Redesigning a minibinder against a four-helix bundle

The target, a four-helix bundle protein from Deinococci (possibly one domain of it): MDKQRKARPLSSNGFFGFEQLEVYHLSVALSVQVYQLSEAFPEKERFGLTSQLRRAANSIALNIAEGKGRSSDKDFCRFLYQARGSLLETVCSLHLAVELGFLQQAAVQPLYDQASTLNGKLNALLKSLDTNFNRTLTIDHGP

The starting design, a 75-residue minibinder: MNYGFNEPLADKMLEKYGGEETIEKLEEAKEEMEEKLEKFIENWDEEDKEDMREEFDEFWDELIDEAEEKIEEEE

Predicted starting complex, target first:
């Protein structure tokens, strides 16, 4: 019940409504881990794989924030799907970074655990938005 | 294709393993990550599972295709 306010403008306790979303905070924490892990990458990757991986990780939080700023749950869902895709890309790319020898498996395991949690919460959020959307019989977002 | 990693990752895998071994390693990596994915989504509705599997397959298939194209260019 106390989580219902997130669907309305006045649910914000910070500067922006998305700051109250658990998925946003988890995505920022995951990005911090990606920055820490990618410190181990060879310096020659600074403007290559390191930069691209960090950008993909940051895209998770940015898509969540962008989607929350939209006026409809349907638009929010579109951005949440993009965030989920960026999460998948980030995790799979880190797996390959271990294969490349840039990281040790043990160093990446905590990120896999957090990514699993974030992935589940993103999907649960998507389902709650779709359920509310479809629960009123027809698909009607209103303006 | 909105991921943007395919070419740099394919290049790095080819630098390390070369030719056909790169494809074997990418396929092994895909299988390992698929096991993790299936655990992560095991309690999801079937429609949601299929969506994730499709995105997962798209990432890996595009990466493997990129590596195969680069191998063919070097023959």
């Amino acid at each position: 019940m106390d989580k219902q306010r997130k669907a309305r403008p006045l649910s914000s306790n910070g500067f922006f409504g998305f700051e109250q979303l658990e998925v946003y905070h988890l995505s920022v924490a995951l990005s911090v881990q990606v920055y820490q892990l990618s410190e181990a990458f060879p310096e020659k990757e600074r403007f290559g794989l390191t930069s691209q991986l960090r950008r993909a990780a940051n895209s998770i939080a940015l898509n969540i924030a962008e989607g929350k700023g939209r006026s409809s749950d349907k638009d929010f869902c579109r951005f949440l799907y993009q965030a989920r895709g960026s999460l998948l890309e980030t995790v799979c790319s880190l797996h390959l970074a271990v294969e490349l020898g840039f990281l040790q498996q043990a160093a990446v395991q905590p990120l896999y655990d957090q990514a699993s949690t974030l992935n589940g919460k993103l999907n649960a959020l998507l389902k709650s938005l779709d359920t509310n959307f479809n629960r009123t019989l027809t698909i009607d977002h209103g303006p | 294709m909105n991921y943007g990693f395919n070419e740099p990752l394919a290049d790095k895998m080819l630098e390390k393993y070369g030719g056909e071994e790169t494809i074997e390693k990418l396929e092994e990596a895909k299988e390992e990550m698929e096991e993790k994915l299936e655990k992560f989504i095991e309690n999801w509705d079937e429609e949601d599972k299929e969506d994730m599997r499709e995105e997962f397959d798209e990432f890996w298939d595009e990466l493997i295709d990129e590596a195969e194209e680069k191998i063919e260019e070097e023959e």

The site lies mostly on the target's helices. Its leucines 49, 88, 96 and 100, with Val91 and Cys92, offer nonpolar surface, while its Glu45, Arg84, Glu99 and Lys127 supply charges. The binder meets it with three helices and some loop residues.

All structures here are computed, so every binding effect is a prediction and none is a measurement. Each variant is built on the best design so far and compared with it, and only improvements carry forward. Substitutions always refer to the binder.

1. What does F56N do? The binder's Phe56, in helix 3, rests against target Leu88 and Cys92. Result: predicted binding is about the same. Asn56 only grazes those residues, while binder Pro8 gains contact with target Gly48. The aromatic ring appears dispensable in this setting.

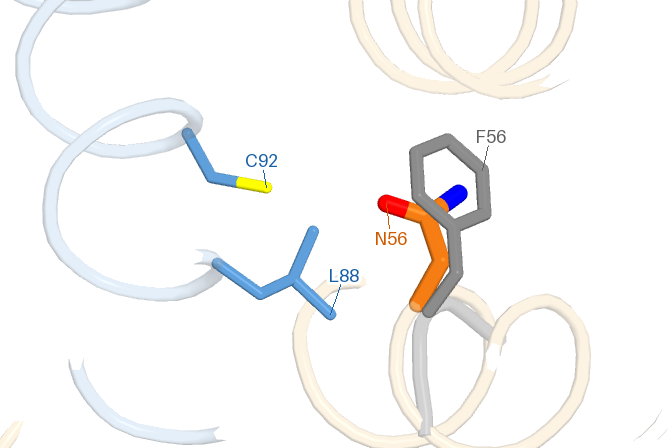
F56N beside target Leu88 and Cys92, with the old side chain in gray, the new one in orange and target residues in blue. Here and below, any dashes link polar atoms that lie close in one sampled model; only those that persist from model to model count as bonds in the text.

2. How does Y17T fare? Tyr17, in the binder's helix 1, lies against target Glu99 and hydrogen-bonds to both its side chain and its backbone. Result: predicted binding is much weaker, and the binder has no reliable placement. Threonine keeps a hydroxyl but is probably too short to deliver it to the same spot.

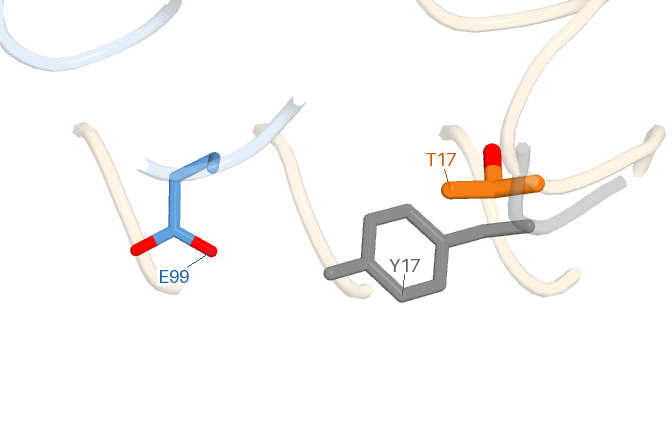
Y17T with target Glu99.

3. What happens with M13F? The binder's Met13, in helix 1, touches target Leu96, Glu99 and Leu100. Result: predicted binding holds roughly level. Phe13 covers both leucines, suggesting that either hydrophobic side chain suits this patch. Binder Tyr17 loses its packing and side-chain bond with target Glu99 but keeps the bond to its backbone.

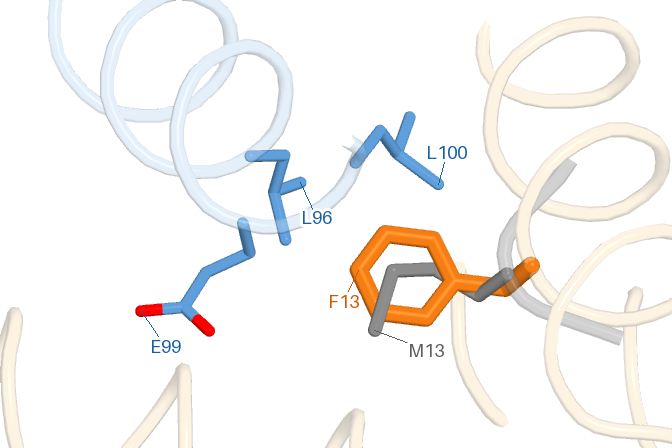
M13F with target Leu96, Glu99 and Leu100.

4. What about L9V + K12M + Y17F + D45S? In binder helix 1, Leu9 contacts target Leu49, Ser93 and Leu96, Lys12 forms a salt bridge with target Glu45, and Tyr17 bonds to target Glu99. The binder's loop residue Asp45 pairs with target Lys127. Result: the binder shifts and predicted binding is weaker. Met12 lies against target Glu45, Leu100 and Phe102, but Val9 and Phe17 hardly reach the target and Ser45 makes no lasting contact. Lost packing and lost polar bonds could both contribute.

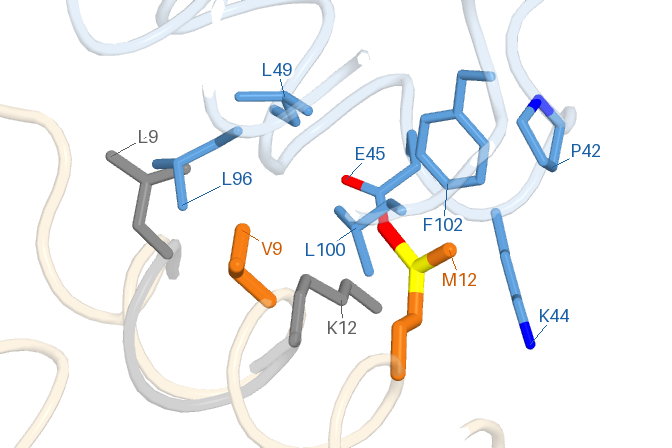
K12M and L9V near target Glu45, Leu49, Leu96, Leu100 and Phe102.

5. Where does Y17W lead? It puts a larger aromatic in place of the binder tyrosine that bonds to target Glu99. Result: predicted binding is far weaker. Trp17 lies against target Glu99 and Leu100 without hydrogen-bonding, and binder Lys16 loses its bond to that glutamate's backbone. Taken with the threonine variant, this suggests the position needs tyrosine's combination of reach and hydroxyl.

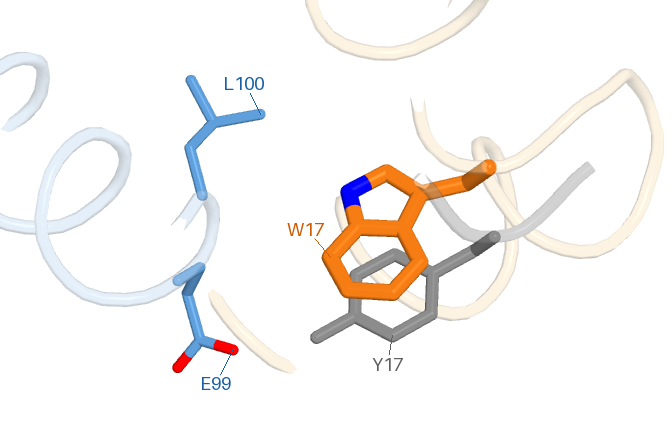
Y17W with target Glu99 and Leu100.

6. What comes of Y17A + W44E + D51W + F59K? Besides Tyr17 at target Glu99, this changes the binder's loop residue Trp44, which covers target Arg84, Asn119 and Asn123. In binder helix 3, Asp51 skims target Arg84, and Phe59 rests on target Glu89 and Cys92. Result: much weaker predicted binding, with no dependable pose. Losing the tyrosine might be enough, though trading two other aromatics for charges could add to the damage.

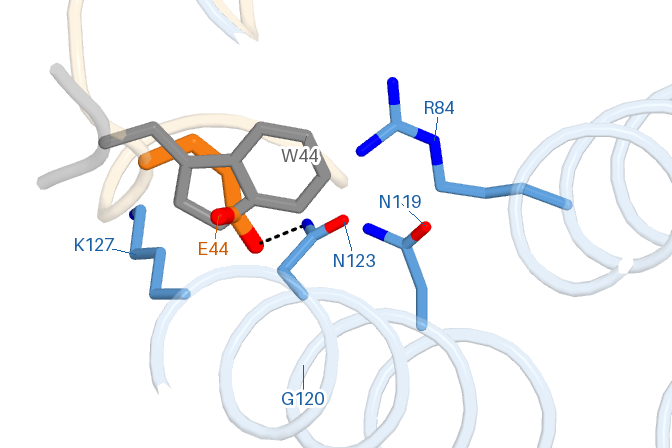
W44E near target Arg84, Asn119, Asn123 and Lys127.

7. How about L9H + Y17M + I41K + F59M? The binder's Leu9 and Phe59 contact the area around target Leu49 and Cys92, Tyr17 bonds to target Glu99, and Ile41, in helix 2, brushes target Asn119. Result: predicted binding is far weaker, and the complex cannot be modelled with confidence. Methionine lacks the tyrosine's hydroxyl and histidine is more polar than leucine, both plausible causes.

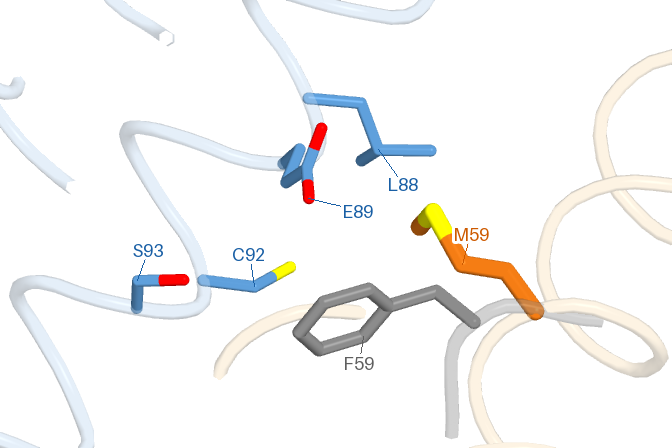
F59M near target Leu88, Glu89, Cys92 and Ser93, with the variant laid onto the earlier design's pose.

8. What follows from K12R + K25S + E32D + K36H? Binder Lys12 pairs with target Glu45. Along binder helix 2, Lys25 grazes target Glu99, Glu32 hydrogen-bonds to target His95, and Lys36 leans on target Tyr112. Result: predicted binding becomes much weaker. Arg12 keeps the salt bridge but sits near the target's like-charged Lys44. Asp32 scarcely reaches target His95, and Ser25 and His36 make no steady contact. Repulsion and shorter reach may share the blame.

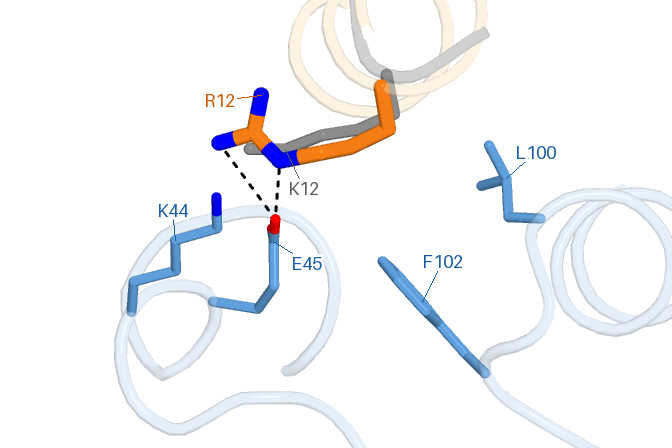
K12R with target Lys44, Glu45, Leu100 and Phe102.

9. What does K12Q + Y17W + K36R + E55W do? The binder's Lys12, Tyr17 and Lys36 meet target Glu45, Glu99 and Tyr112 respectively, and its Glu55, in helix 3, forms a salt bridge with target Arg84. Result: no trustworthy pose emerges, and predicted binding is far weaker. Y17W alone causes a large drop, so little can be inferred about its companions.

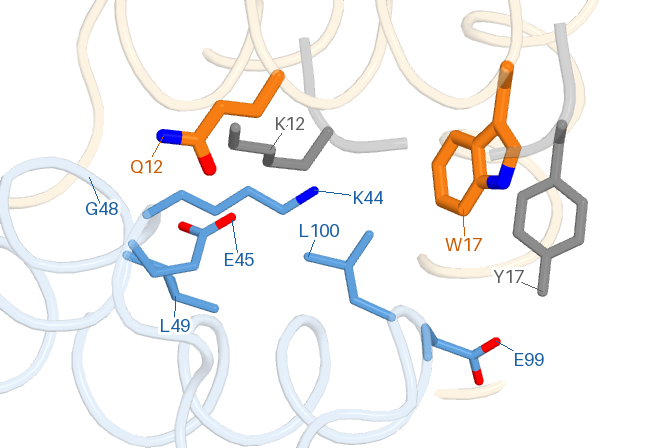
K12Q and Y17W near target Lys44, Glu45, Glu99 and Leu100.

10. How does F5H + L9K + K36R + F59Y compare? Binder Phe5, in helix 1, spreads over target Leu49, Gln52, Leu53, Ala56 and Glu89. Binder Leu9 shares that Leu49, Lys36 touches target Tyr112, and Phe59 meets target Glu89 and Cys92. Result: predicted binding is weaker. His5 and Lys9 hydrogen-bond to target Gln52, Tyr59 bonds to target Ser93, and Arg36 stays on target Tyr112. However, position 5 loses its packing, and binder Met13 and Leu26 leave target Leu96. The new bonds apparently do not repay the lost hydrophobic cover.

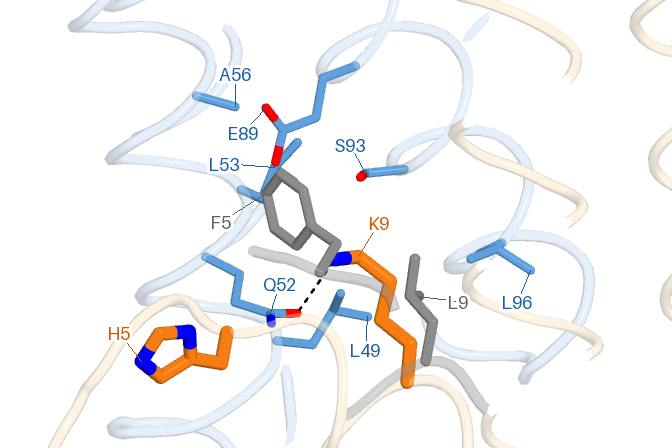
L9K and F5H near target Leu49, Gln52, Leu53, Glu89 and Leu96.

11. And K12Y + A29V + F56M + F59V? Binder Lys12 contacts target Glu45 and Leu100, Ala29 in helix 2 just reaches target His95 and Leu96, and Phe56 and Phe59 share target Cys92. Result: the binder finds no convincing position, and predicted binding is much weaker. Removing both rings may hollow out the interface, or valine may crowd position 29, but there are no reliable contacts to settle it.

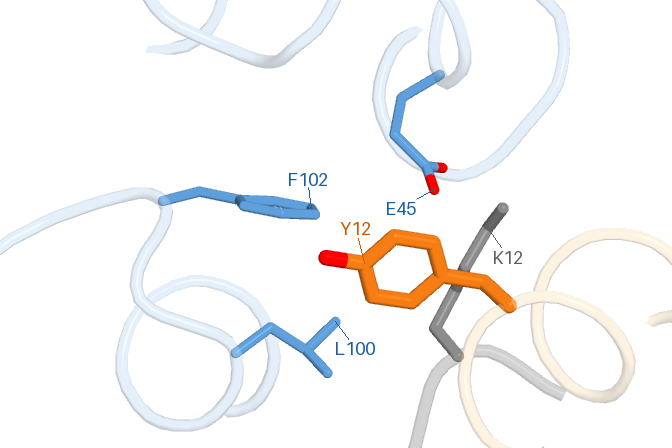
K12Y with target Glu45, Leu100 and Phe102.

12. What happens with K12N + K16H + W44L + E55Y? The binder's Lys12 and Glu55 pair with target Glu45 and Arg84, its Lys16 bonds to the backbone of target Glu99 and Leu100, and its Trp44 covers target Arg84, Asn119 and Asn123. Result: weaker predicted binding, in a shifted pose. Asn12 bonds to the backbone of target Lys44, which His16 only brushes. Leu44 touches target Asn123, and Tyr55 target Gly85. These contacts probably fall short of replacing the salt bridges and the bonds from Lys16.

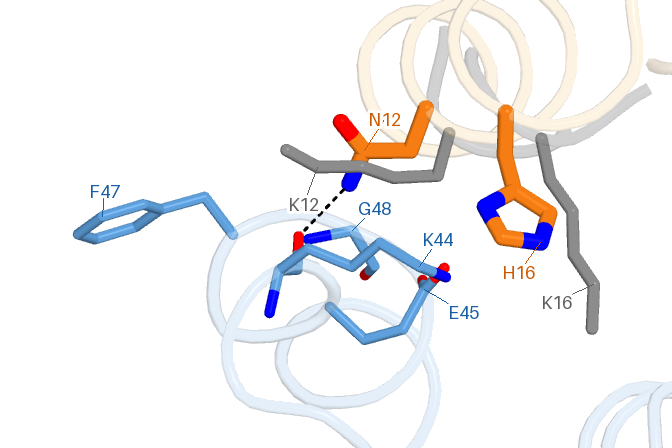
K12N and K16H near target Lys44, Glu45, Phe47 and Gly48, with the old binder laid onto the new pose.

13. What is the effect of D45E? The binder's Asp45 reaches from a loop to form a salt bridge with target Lys127. Result: predicted binding is essentially unchanged. The longer glutamate makes the same bridge, probably because a loop and a flexible lysine can accommodate the extra carbon.

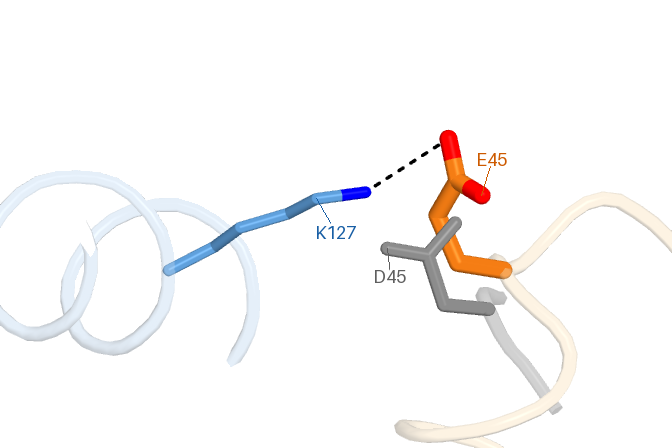
D45E with target Lys127.

14. How does F5Y fare? It adds a hydroxyl to the binder ring lying on target Leu49, Gln52, Leu53, Ala56 and Glu89. Result: little change in predicted binding. Tyr5 only skims target Gln52 and Glu89. The contacts do not explain why this costs so little, though the original packing may matter less than its extent suggests.

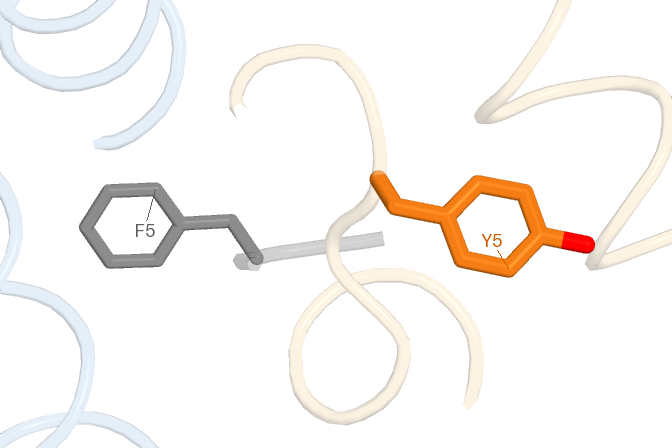
F5Y, with the old binder laid onto the new pose and no target residue close enough to draw.

15. What about F5Y + L9W + D51V + F56G? Binder Phe5 and Leu9 share target Leu49, Asp51 lightly touches target Arg84, and Phe56 rests on target Leu88 and Cys92. Result: predicted binding is far weaker and the pose moves. Trp9 now meets target Glu45 and Leu100, contacts that binder Lys12 loses. Tyr5 and Val51 have no stable partner, and Gly56 has almost none. Tryptophan may be too bulky here, and glycine may loosen helix 3.

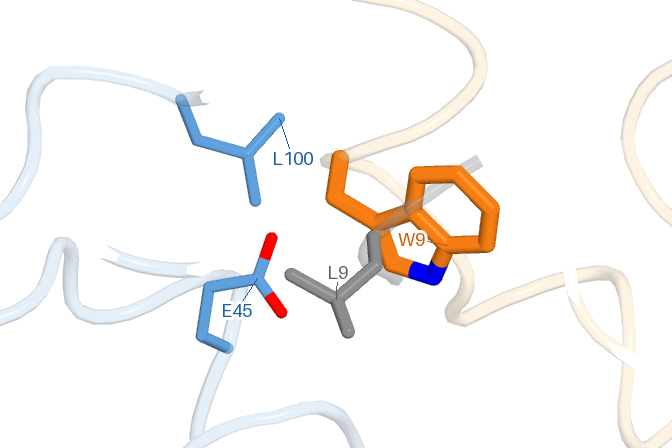
L9W with target Glu45 and Leu100, with the old binder laid onto the new pose.

16. What comes of F5L + M13F + K36I + W44L? Binder Phe5 sits around target Gln52 and Leu53, Met13 on target Leu96 and Leu100, Lys36 on target Tyr112, and Trp44 on target Arg84, Asn119 and Asn123. Result: predicted binding is stronger, and all four substitutions carry forward. Leu5 holds target Gln52, Leu53 and Glu89, Phe13 keeps methionine's contacts, Ile36 grazes target Tyr112, and Leu44 retains target Asn123. Binder Phe40 gains target Ala115 and Asn119, perhaps because its neighbors are smaller. Binder Tyr17 keeps only its bond to the backbone of target Glu99. No single substitution can claim the gain.

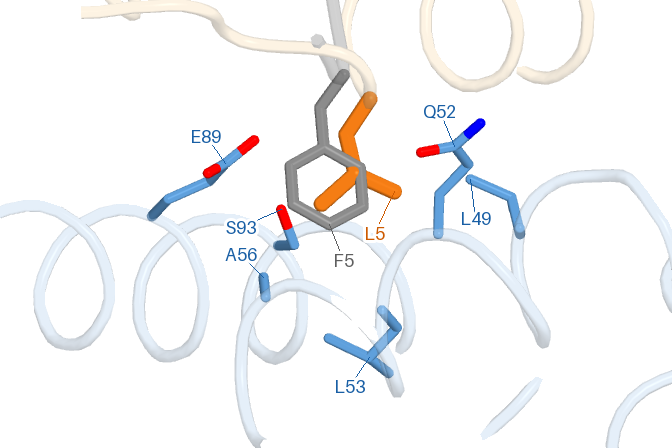
F5L with target Leu49, Gln52, Leu53, Ala56, Glu89 and Ser93.

17. What does W60Y do? The binder's Trp60, in helix 3, presses on target Cys92 and Leu96. Result: stronger predicted binding makes this the best design so far. Tyr60 keeps the same partners, while binder Met52 gains target Asn119 and binder Glu32 loses its packing on target His95. A smaller ring may let the helices seat better, though the contacts give no clear explanation.

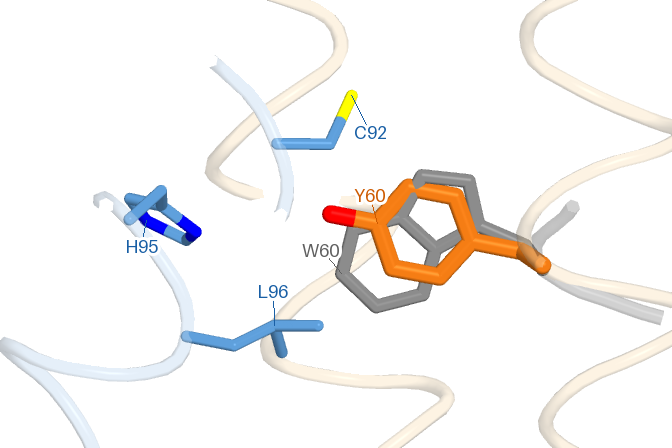
W60Y with target Cys92, His95 and Leu96.

18. Where does P8A + K12A + E15D + E32R lead? In the best design so far, binder Pro8 touches target Leu49, and Lys12 pairs with target Glu45 but lies near target Lys44. Binder Glu15 pairs with that lysine, and Glu32 sits near the like-charged target Glu99. Result: predicted binding is stronger, and the set is kept. Arg32 forms a salt bridge with target Glu99, and Asp15 keeps the one with target Lys44. Ala8 fits against target Gly48, Leu49 and Gln52, and Ala12 against target Leu100. Relieving both repulsions plausibly outweighs the lost Lys12 bridge, although no substitution is tested alone.

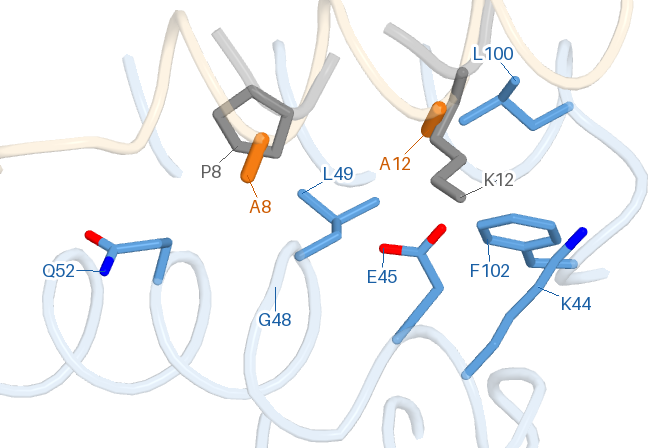
K12A and P8A near target Lys44, Glu45, Gly48, Leu49, Gln52 and Leu100.

19. How does G4A + A8S + F40M + Y60F compare? The binder's loop residue Gly4 brushes target Gln52, which Ala8 also touches. Binder Phe40 spans target Leu87, Val91, Ala115, Ser116 and Asn119, and Tyr60 rests on target Leu96. Result: predicted binding stays about level, so these substitutions are left behind. Ala4 settles on target Gln52 as Ser8 leaves it, Met40 keeps all but target Ala115, and Phe60 stays on target Leu96. Small gains and losses may cancel.

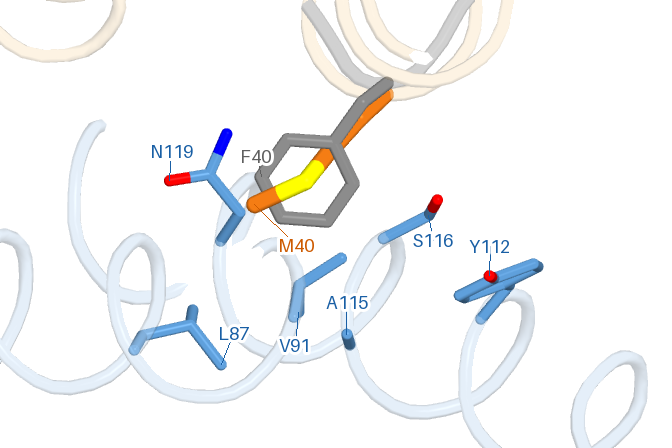
F40M with target Leu87, Val91, Tyr112, Ala115, Ser116 and Asn119.

The best design overall is variant 18, carrying F5L + P8A + K12A + M13F + E15D + E32R + K36I + W44L + W60Y. Its interface is modelled with confidence, and its predicted binding is much stronger than the starting design's.

Its sequence: MNYGLNEALADAFLDKYGGEETIEKLEEAKERMEEILEKFIENLDEEDKEDMREEFDEFYDELIDEAEEKIEEEE

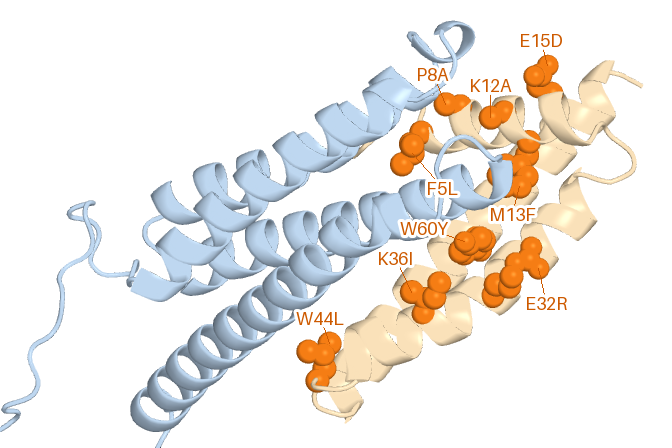
The final complex, with the target in pale blue, the binder in pale orange and side chains that differ from the start as orange spheres.

What does this target want? The predictions favor tyrosine at binder position 17, hydrogen-bonded to the backbone of target Glu99, with binder Lys16 bonding to the backbone of target Leu100. They favor hydrophobic cover from binder Leu9, Phe13, Phe59 and Tyr60 around target Leu96, and from binder Met33 and Phe40 around target Val91. Bigger is not always better: the best design has leucine at positions 5 and 44, alanine at 8 and 12, and tyrosine in place of tryptophan at 60.

The predictions also favor complementary charges: binder Asp15 at target Lys44, Arg32 at target Glu99, Glu55 at target Arg84, and either acidic residue at binder position 45 for target Lys127. They argue most clearly against replacing binder Tyr17. More tentatively, since the evidence comes from combined substitutions, they argue against polar or bulky residues at binder position 9, removing both rings at 56 and 59, and placing like charges beside target Lys44 or Glu99.